User: I have a nanobody designed against a MaoC family dehydratase N-terminal domain-containing protein from Gammaproteobacteria.

Target: MNEYLDYFEDIDIGKRYVATQPFRVSRDDIVAYALMWDWRPHHVDEQAASESLFQGLVACGSHVFAIWTRLSLQAQSESRAQAVMAGLGCEMRIRLPVRPGDEISYSGEVVAKRESKSRGDAGIIETHHELHNQNGDLVFQVDAVTLVRTRPSR

Starting design: QVQLQESGGGLVQAGDSLRLSCAASGRTDSIYGMGWFRQAPGKEREFVAASYTYESYGDSVKGRFTISRNNAKNTVYLQMNSLKPEDTAVYYCVAVDDDENGFVSRAESYNYWGQGTQVTVSS

Predicted structure:
């Protein structure tokens, strides 16, 4: 497990993470998630959704955020995962709807790093994350600030 | 209480270089990061560069501008090469002391701002 981590010193600005397999978003997944967390009609009812601005069923925003979380973890496990201690914050932006049958792909890129002033055993990494659908359209993005452990001393 | 004073602005021609300086005074022992923003007339403030432990750059200046920092003098520099008319703006020195949770490229992350220095690039 430890030999598969990137510590703060190991992470360079410009490092990329890519999930090798997309995540398919099914209609049943959209409805099941929305019935629990965001039951606005256009997320759960096909007739209401067809009459909405979206003209069809769409995944709610928190569901797309959860898909991002899953895919970003998948991408890190497919390479070397960052030695994350905590998420410090994030900003998300919805660019296009996510619809039943969409295949969502993920990429991320490290855009900034700095040492932590409050912790001698950590640094701070900023990463820009994107989700794209099967047509290559940008559907969702996240900018995240993460506290990452420095390499342990011997 | 940190005060920031920029210097080095002026009028130059496209293709020229210019070096800005910013000296911090006051309670400088707490300064965590320093950087530069710019604002052209009628536009929003734009991130230029920041120096913490590592350097970050706005996309429009990558490869042309270099930020450097002398912590002993509490001074940050911006070396601006291959200047273009689009680089014309007021350049503001910025600093942050203890707030480490913000994004380096966002103006809201910085609680100290200089008065600004004008850079004008003629064609």
């Amino acid at each position: 497990m430890n030999e598969y981590l990137d510590y703060f010193e190991d992470i360079d600005i410009g490092k990329r993470y890519v999930a090798t397999q997309p995540f398919r978003v099914s209609r049943d997944d959209i409805v099941a998630y929305a019935l629990m967390w965001d039951w606005r009609p256009h997320h759960v009812d096909e007739q209401a959704a067809s009459e909405s601005l979206f003209q069809g069923l769409v995944a709610c925003g928190s569901h797309v955020f959860a898909i991002w979380t899953r895919l970003s973890l998948q991408a890190q496990s497919e390479s070397r995962a960052q030695a994350v201690m905590a998420g410090l914050g994030c900003e998300m932006r919805i660019r296009l709807p996510v619809r039943p049958g969409d295949e969502i792909s993920y990429s991320g890129e490290v855009v900034a790093k700095r040492e932590s002033k409050s912790r001698g055993d950590a640094g701070i990494i900023e990463t820009h994350h994107e989700l794209h659908n099967q047509n290559g359209d940008l559907v969702f993005q996240v900018d995240a600030v993460t506290l990452v452990r420095t390499r342990p001393s011997r | 209480q940190v005060q920031l004073q920029e210097s080095g602005g002026g009028l130059v021609q496209a293709g020229d270089s210019l070096r800005l300086s910013c000296a911090a005074s006051g309670r400088t022992d707490s300064i965590y990061g320093m950087g530069w923003f710019r604002q052209a007339p009628g536009k929003e403030r734009e991130f230029v560069a920041a120096s913490y432990t590592y350097e970050s750059y706005g996309d429009s200046v990558k490869g042309r501008f270099t930020i450097s920092r002398n912590n002993a003098k509490n001074t940050v520099y911006l070396q601006m090469n291959s200047l273009k008319p689009e680089d014309t703006a007021v350049y503001y020195c910025v600093a942050v002391d203890d707030d480490e949770n913000g994004f380096v490229s966002r103006a809201e992350s910085y609680n100290y701002w200089g008065q600004g220095t004008q850079v004008t690039v003629s064609s």

How does it sit?

Expert: All structures and binding outcomes here come from computation, not measurement. Numbering runs sequentially along each chain, not by an antibody scheme.

The nanobody covers target strands and the adjoining S116–S118 loop. From CDR1 and CDR2, Y32 and Y52 rest against target R114, T53 hydrogen-bonds to the target's E115 backbone, and Y54 meets target F8 and K113. CDR3 stretches from the target loop, held by E100, to an acidic patch of target E91, E126 and D143, contacted by F103, V104 and R106.

User: What does V104T do in the first trial? This valine lies against target A112, R114 and E126, with a backbone hydrogen bond to E126.

Expert: The predicted effect is positive, and the mutation enters the parent sequence, the best design so far. T104 keeps the backbone bond and adds side-chain hydrogen bonds to target R114 and E126. Threonine has valine's branched shape, but its hydroxyl probably suits these charged neighbours better than a methyl group.

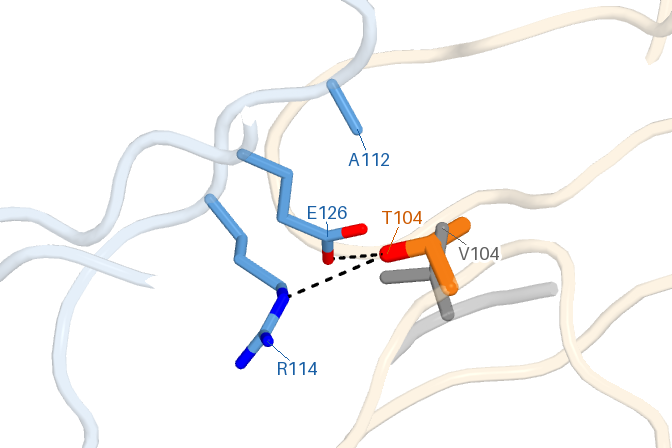
V104T is shown with target A112, R114 and E126, with the old side chain gray, the new one orange and target residues blue. These views use one predicted model apiece and draw its polar contacts as dashes; the text counts only contacts that most of the models share.

User: And E108S? This CDR3 glutamate has no lasting contact with the target.

Expert: The predicted effect is neutral, so E108 stays. Serine makes no lasting contact either, suggesting that the charge matters little here.

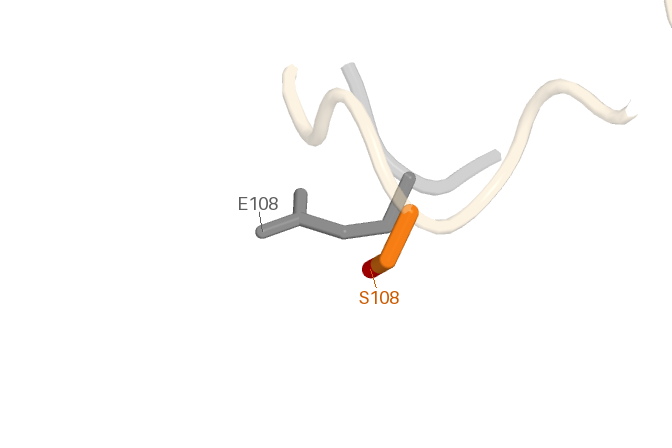
E108S is shown with no target residue close enough to draw.

User: D99, also in CDR3, has no stable target partner. What about D99A?

Expert: The prediction is essentially unchanged, and D99 stays. Alanine finds no partner either. Elsewhere, binder Y32 settles against target R114 and binder N101 against target L88, without evident benefit.

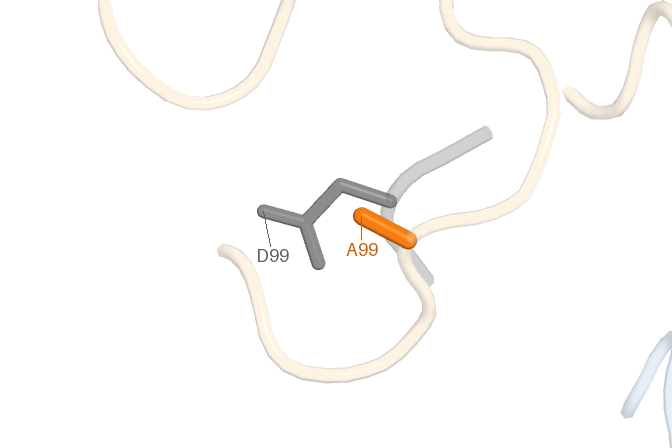
D99A is shown with no target residue within drawing range.

User: The backbone of D97, in CDR3, hydrogen-bonds to target K117. How does D97T fare?

Expert: It has a positive predicted effect and joins V104T in the parent sequence. T97 retains that bond, while binder S30 loses its own to K117. Binder Y32 and N101 gain contact with target R114 and L88, but they also do so with the neutral D99A, so the contacts leave the gain unexplained.

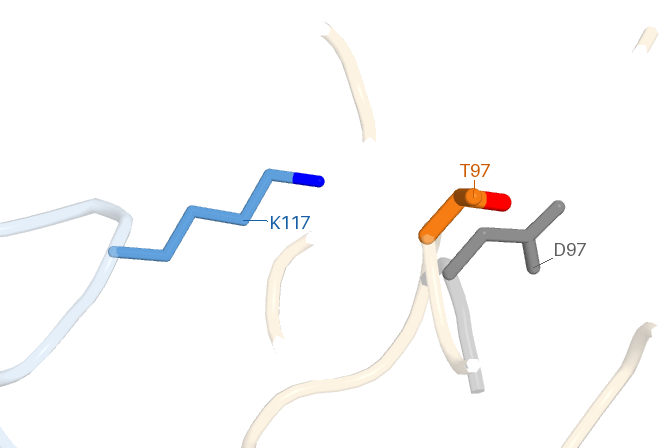
D97T is shown beside target K117.

User: Next is E100Y. The glutamate hydrogen-bonds to target S116, S118 and the loop's backbone, rests against S116, K117 and I124, and bonds to R114 through its own backbone.

Expert: Here the predicted effect is negative, and E100 is kept. Tyrosine preserves only the backbone bond to target R114. Binder D99 and S30 pick up bonds to the loop, apparently without compensating. A bulky ring probably cannot replace a carboxylate that accepts hydrogen bonds from several directions.

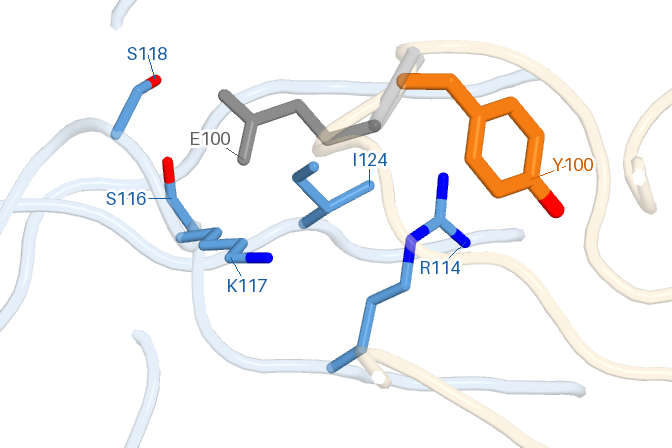
E100Y is shown with target R114, S116, K117, S118 and I124.

User: N101, in CDR3, leans on target L88. What happens with N101A?

Expert: The predicted effect is negligible, leaving the parent sequence as it is. Alanine still reaches target L88, so the asparagine's amide seems dispensable.

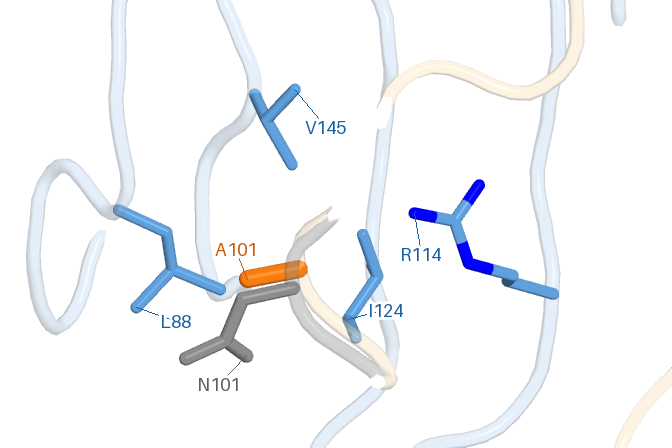
N101A is shown with target L88, R114, I124 and V145.

User: What about T104N? The threonine hydrogen-bonds to target R114 and E126, and its backbone also bonds to E126.

Expert: This mutation has a negative predicted effect, so T104 remains. Asparagine retains only the backbone bond. Polarity alone appears insufficient: threonine probably holds its hydroxyl at a distance and angle that the longer amide cannot match.

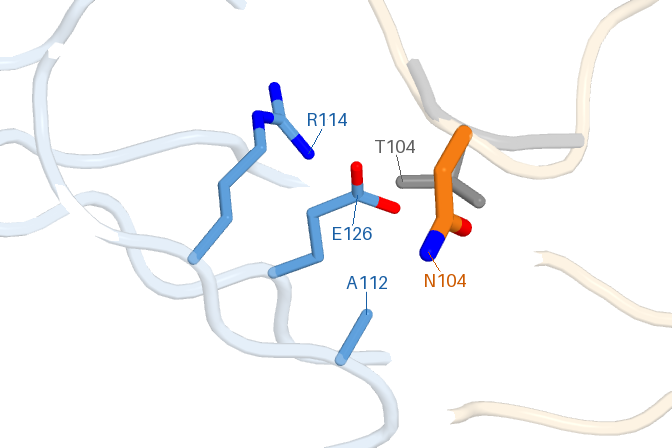
T104N is shown with target A112, R114 and E126.

User: And N101G, which removes the side chain touching target L88?

Expert: Again the predicted effect at this position is neutral, and N101 stays. Glycine only grazes target L88, R114 and V145, which suggests that contact with L88 contributes little.

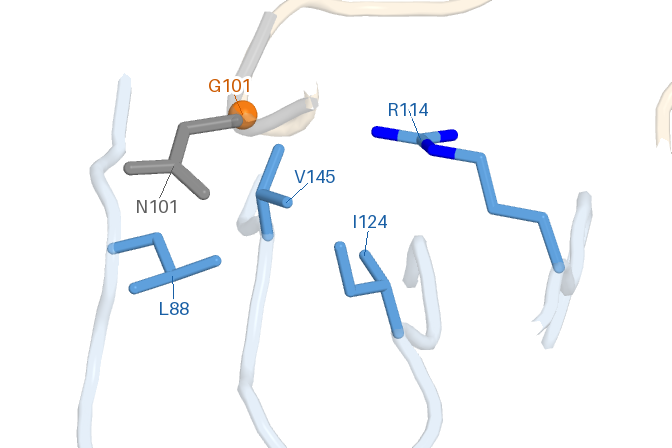
N101G is shown with target L88, R114, I124 and V145.

User: In CDR2, S56 just brushes target V111 and A112. What does S56I do?

Expert: It makes no real difference to the prediction and is not carried forward. Isoleucine does rest against target A112, but that contact is probably too peripheral to matter.

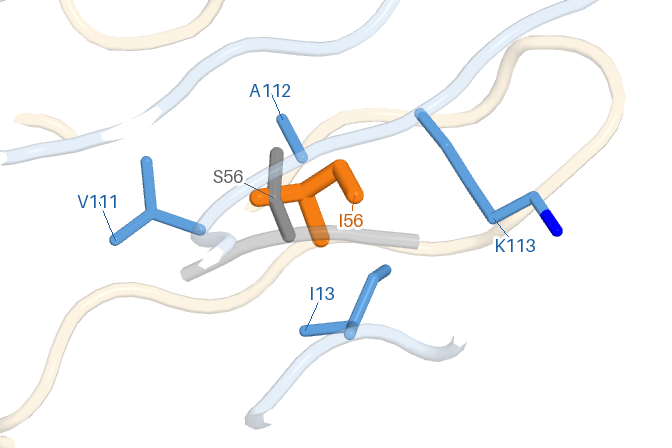
S56I is shown with target I13, V111, A112 and K113.

User: R106, in CDR3, forms salt bridges with target E91 and D143. How does R106G fare?

Expert: The predicted effect is strongly negative, so R106 is retained. The variant cannot be placed reliably on the target, leaving no new contacts to interpret. Glycine removes the positive charge facing the acidic patch and may also loosen CDR3.

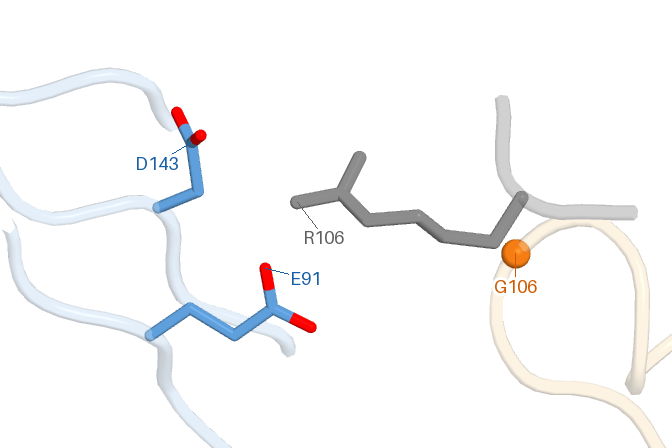
R106G is laid onto the parent sequence's pose, with target E91 and D143.

User: What about E100L, replacing the glutamate that hydrogen-bonds to the target's S116–S118 loop?

Expert: The predicted effect is negative, and the glutamate stays. Leucine keeps the backbone bond to target R114 and lies against that residue, but abandons the loop, where binder D99 makes contacts instead. Binder T104 also loses its bond to R114. As with tyrosine, the likely cost is the missing carboxylate.

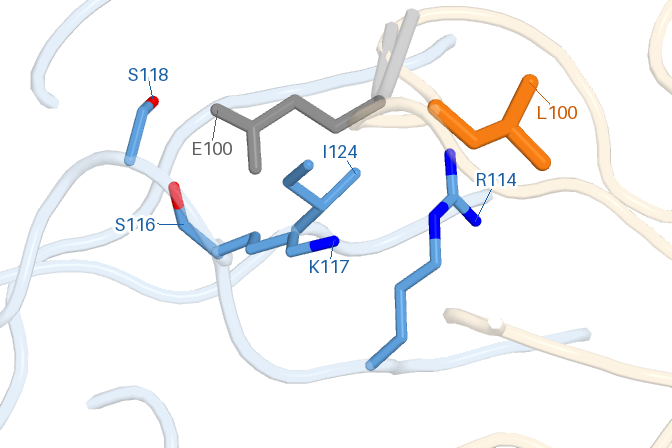
E100L is shown with target R114, S116, K117, S118 and I124.

User: And S56N, at the serine that skims target V111 and A112?

Expert: Its predicted effect is neutral, so S56 remains. Asparagine reaches target A112, while binder T104 trades its bond to target R114 for closer contact with E126. Neither a polar nor a hydrophobic replacement seems to offer much at 56.

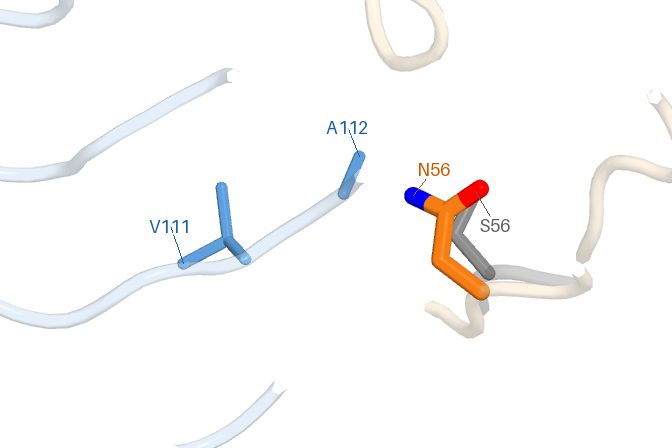
S56N is shown with target V111 and A112.

User: F103 lies across target C90, E91, D143, A144 and V145. What does F103L do?

Expert: The predicted effect is positive, and F103L joins V104T/D97T in the parent sequence. Leucine keeps contact with target E91, D143 and V145, gives up C90 and A144, and adds E126. A smaller aliphatic side chain may fit between the acidic residues more comfortably than a rigid ring while still covering V145.

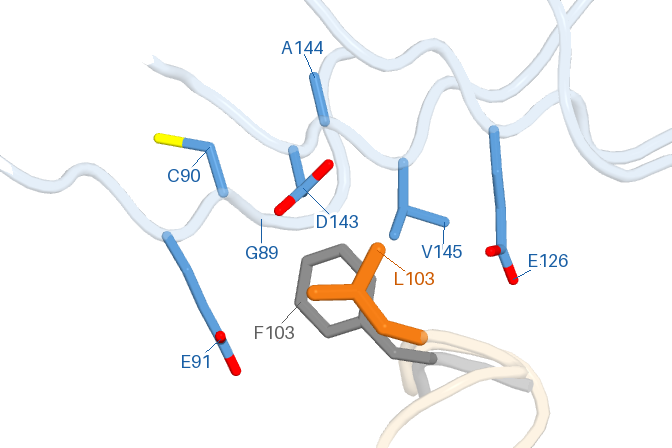
F103L is shown with target G89, C90, E91, E126, D143, A144 and V145.

User: How does D99A fare in this parent sequence? The aspartate still has no consistent target contact.

Expert: The predicted effect is neutral here too, and D99 is kept. Alanine merely grazes target K117, so this side chain appears unimportant in both backgrounds.

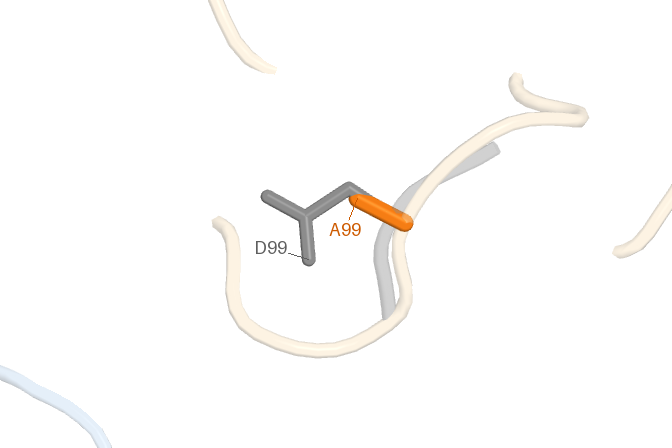
D99A is shown in the updated parent sequence, with no target residue near enough to draw.

User: G102 hydrogen-bonds to target R114 through its backbone. What about G102Q?

Expert: For this mutation the predicted effect is negative, so glycine stays. The backbone bond survives, and glutamine adds no contact. Binder T104 loses its bond to target R114, but that also happens with the neutral S56N. Possibly CDR3 needs a backbone shape here that glycine adopts most easily.

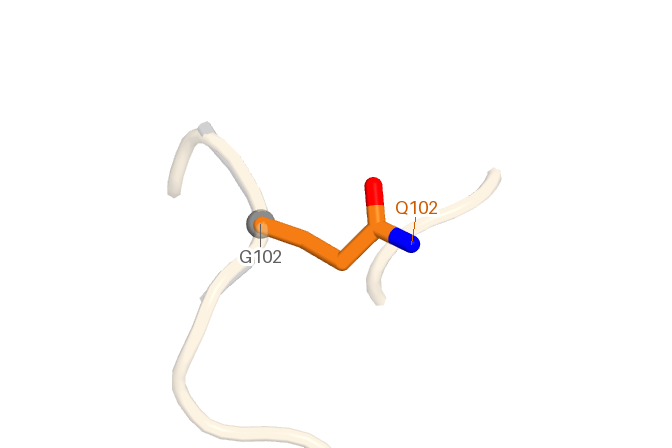
G102Q is shown with no target residue close enough to draw.

User: R106 now lies against target E91 and forms a salt bridge with it. What happens with R106I?

Expert: A negative effect is predicted, and R106 remains. Isoleucine scarcely reaches target E91 and cannot pair with its charge. Together with the glycine result, this suggests that the position needs arginine's length and positive charge.

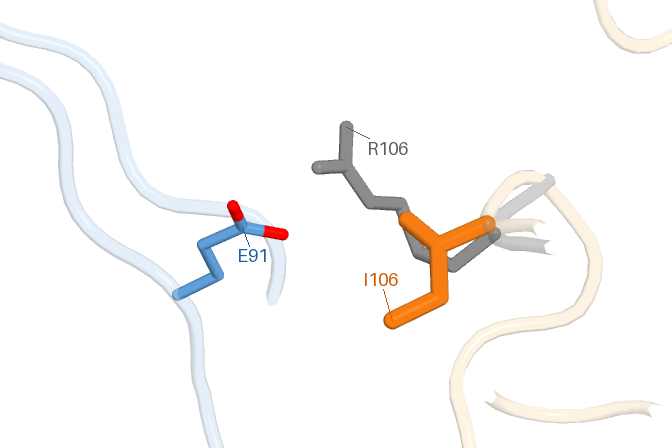
R106I is shown beside target E91.

User: Which design is best overall, and what does this target want?

Expert: The best is D97T/F103L/V104T, whose predicted binding is far better than the starting design's, with moderate confidence in the modelled interface.

Final design: QVQLQESGGGLVQAGDSLRLSCAASGRTDSIYGMGWFRQAPGKEREFVAASYTYESYGDSVKGRFTISRNNAKNTVYLQMNSLKPEDTAVYYCVAVTDDENGLTSRAESYNYWGQGTQVTVSS

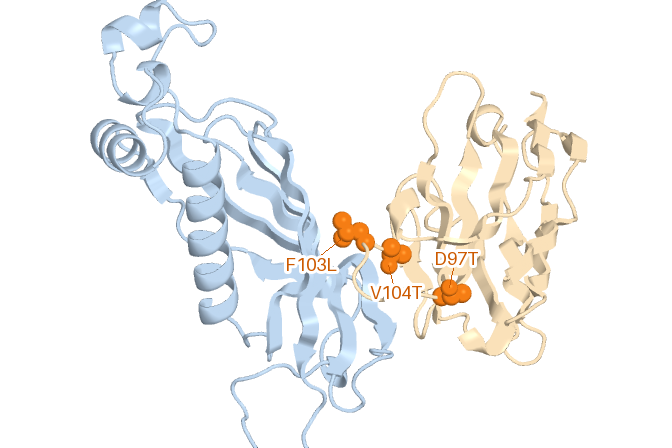
The whole final complex shows the target in pale blue, the binder in pale orange and the side chains that differ from the start as orange spheres.

The predictions favor a CDR3 that matches the target's polar surface closely: glutamate at 100 for the S116–S118 loop, glycine at 102 beside R114, leucine at 103 between V145 and the acidic patch, threonine at 104 for R114 and E126, and arginine at 106 for E91. Threonine is also preferred to aspartate at 97, for unclear reasons. Binder Y32, Y52, T53 and Y54 support the interface but are untested, while positions 56, 99, 101 and 108 tolerate the mutations tried without gain.

The predictions disfavor hydrophobic or aromatic replacements for E100, glutamine at 102, asparagine at 104 and, above all, stripping away the arginine at 106.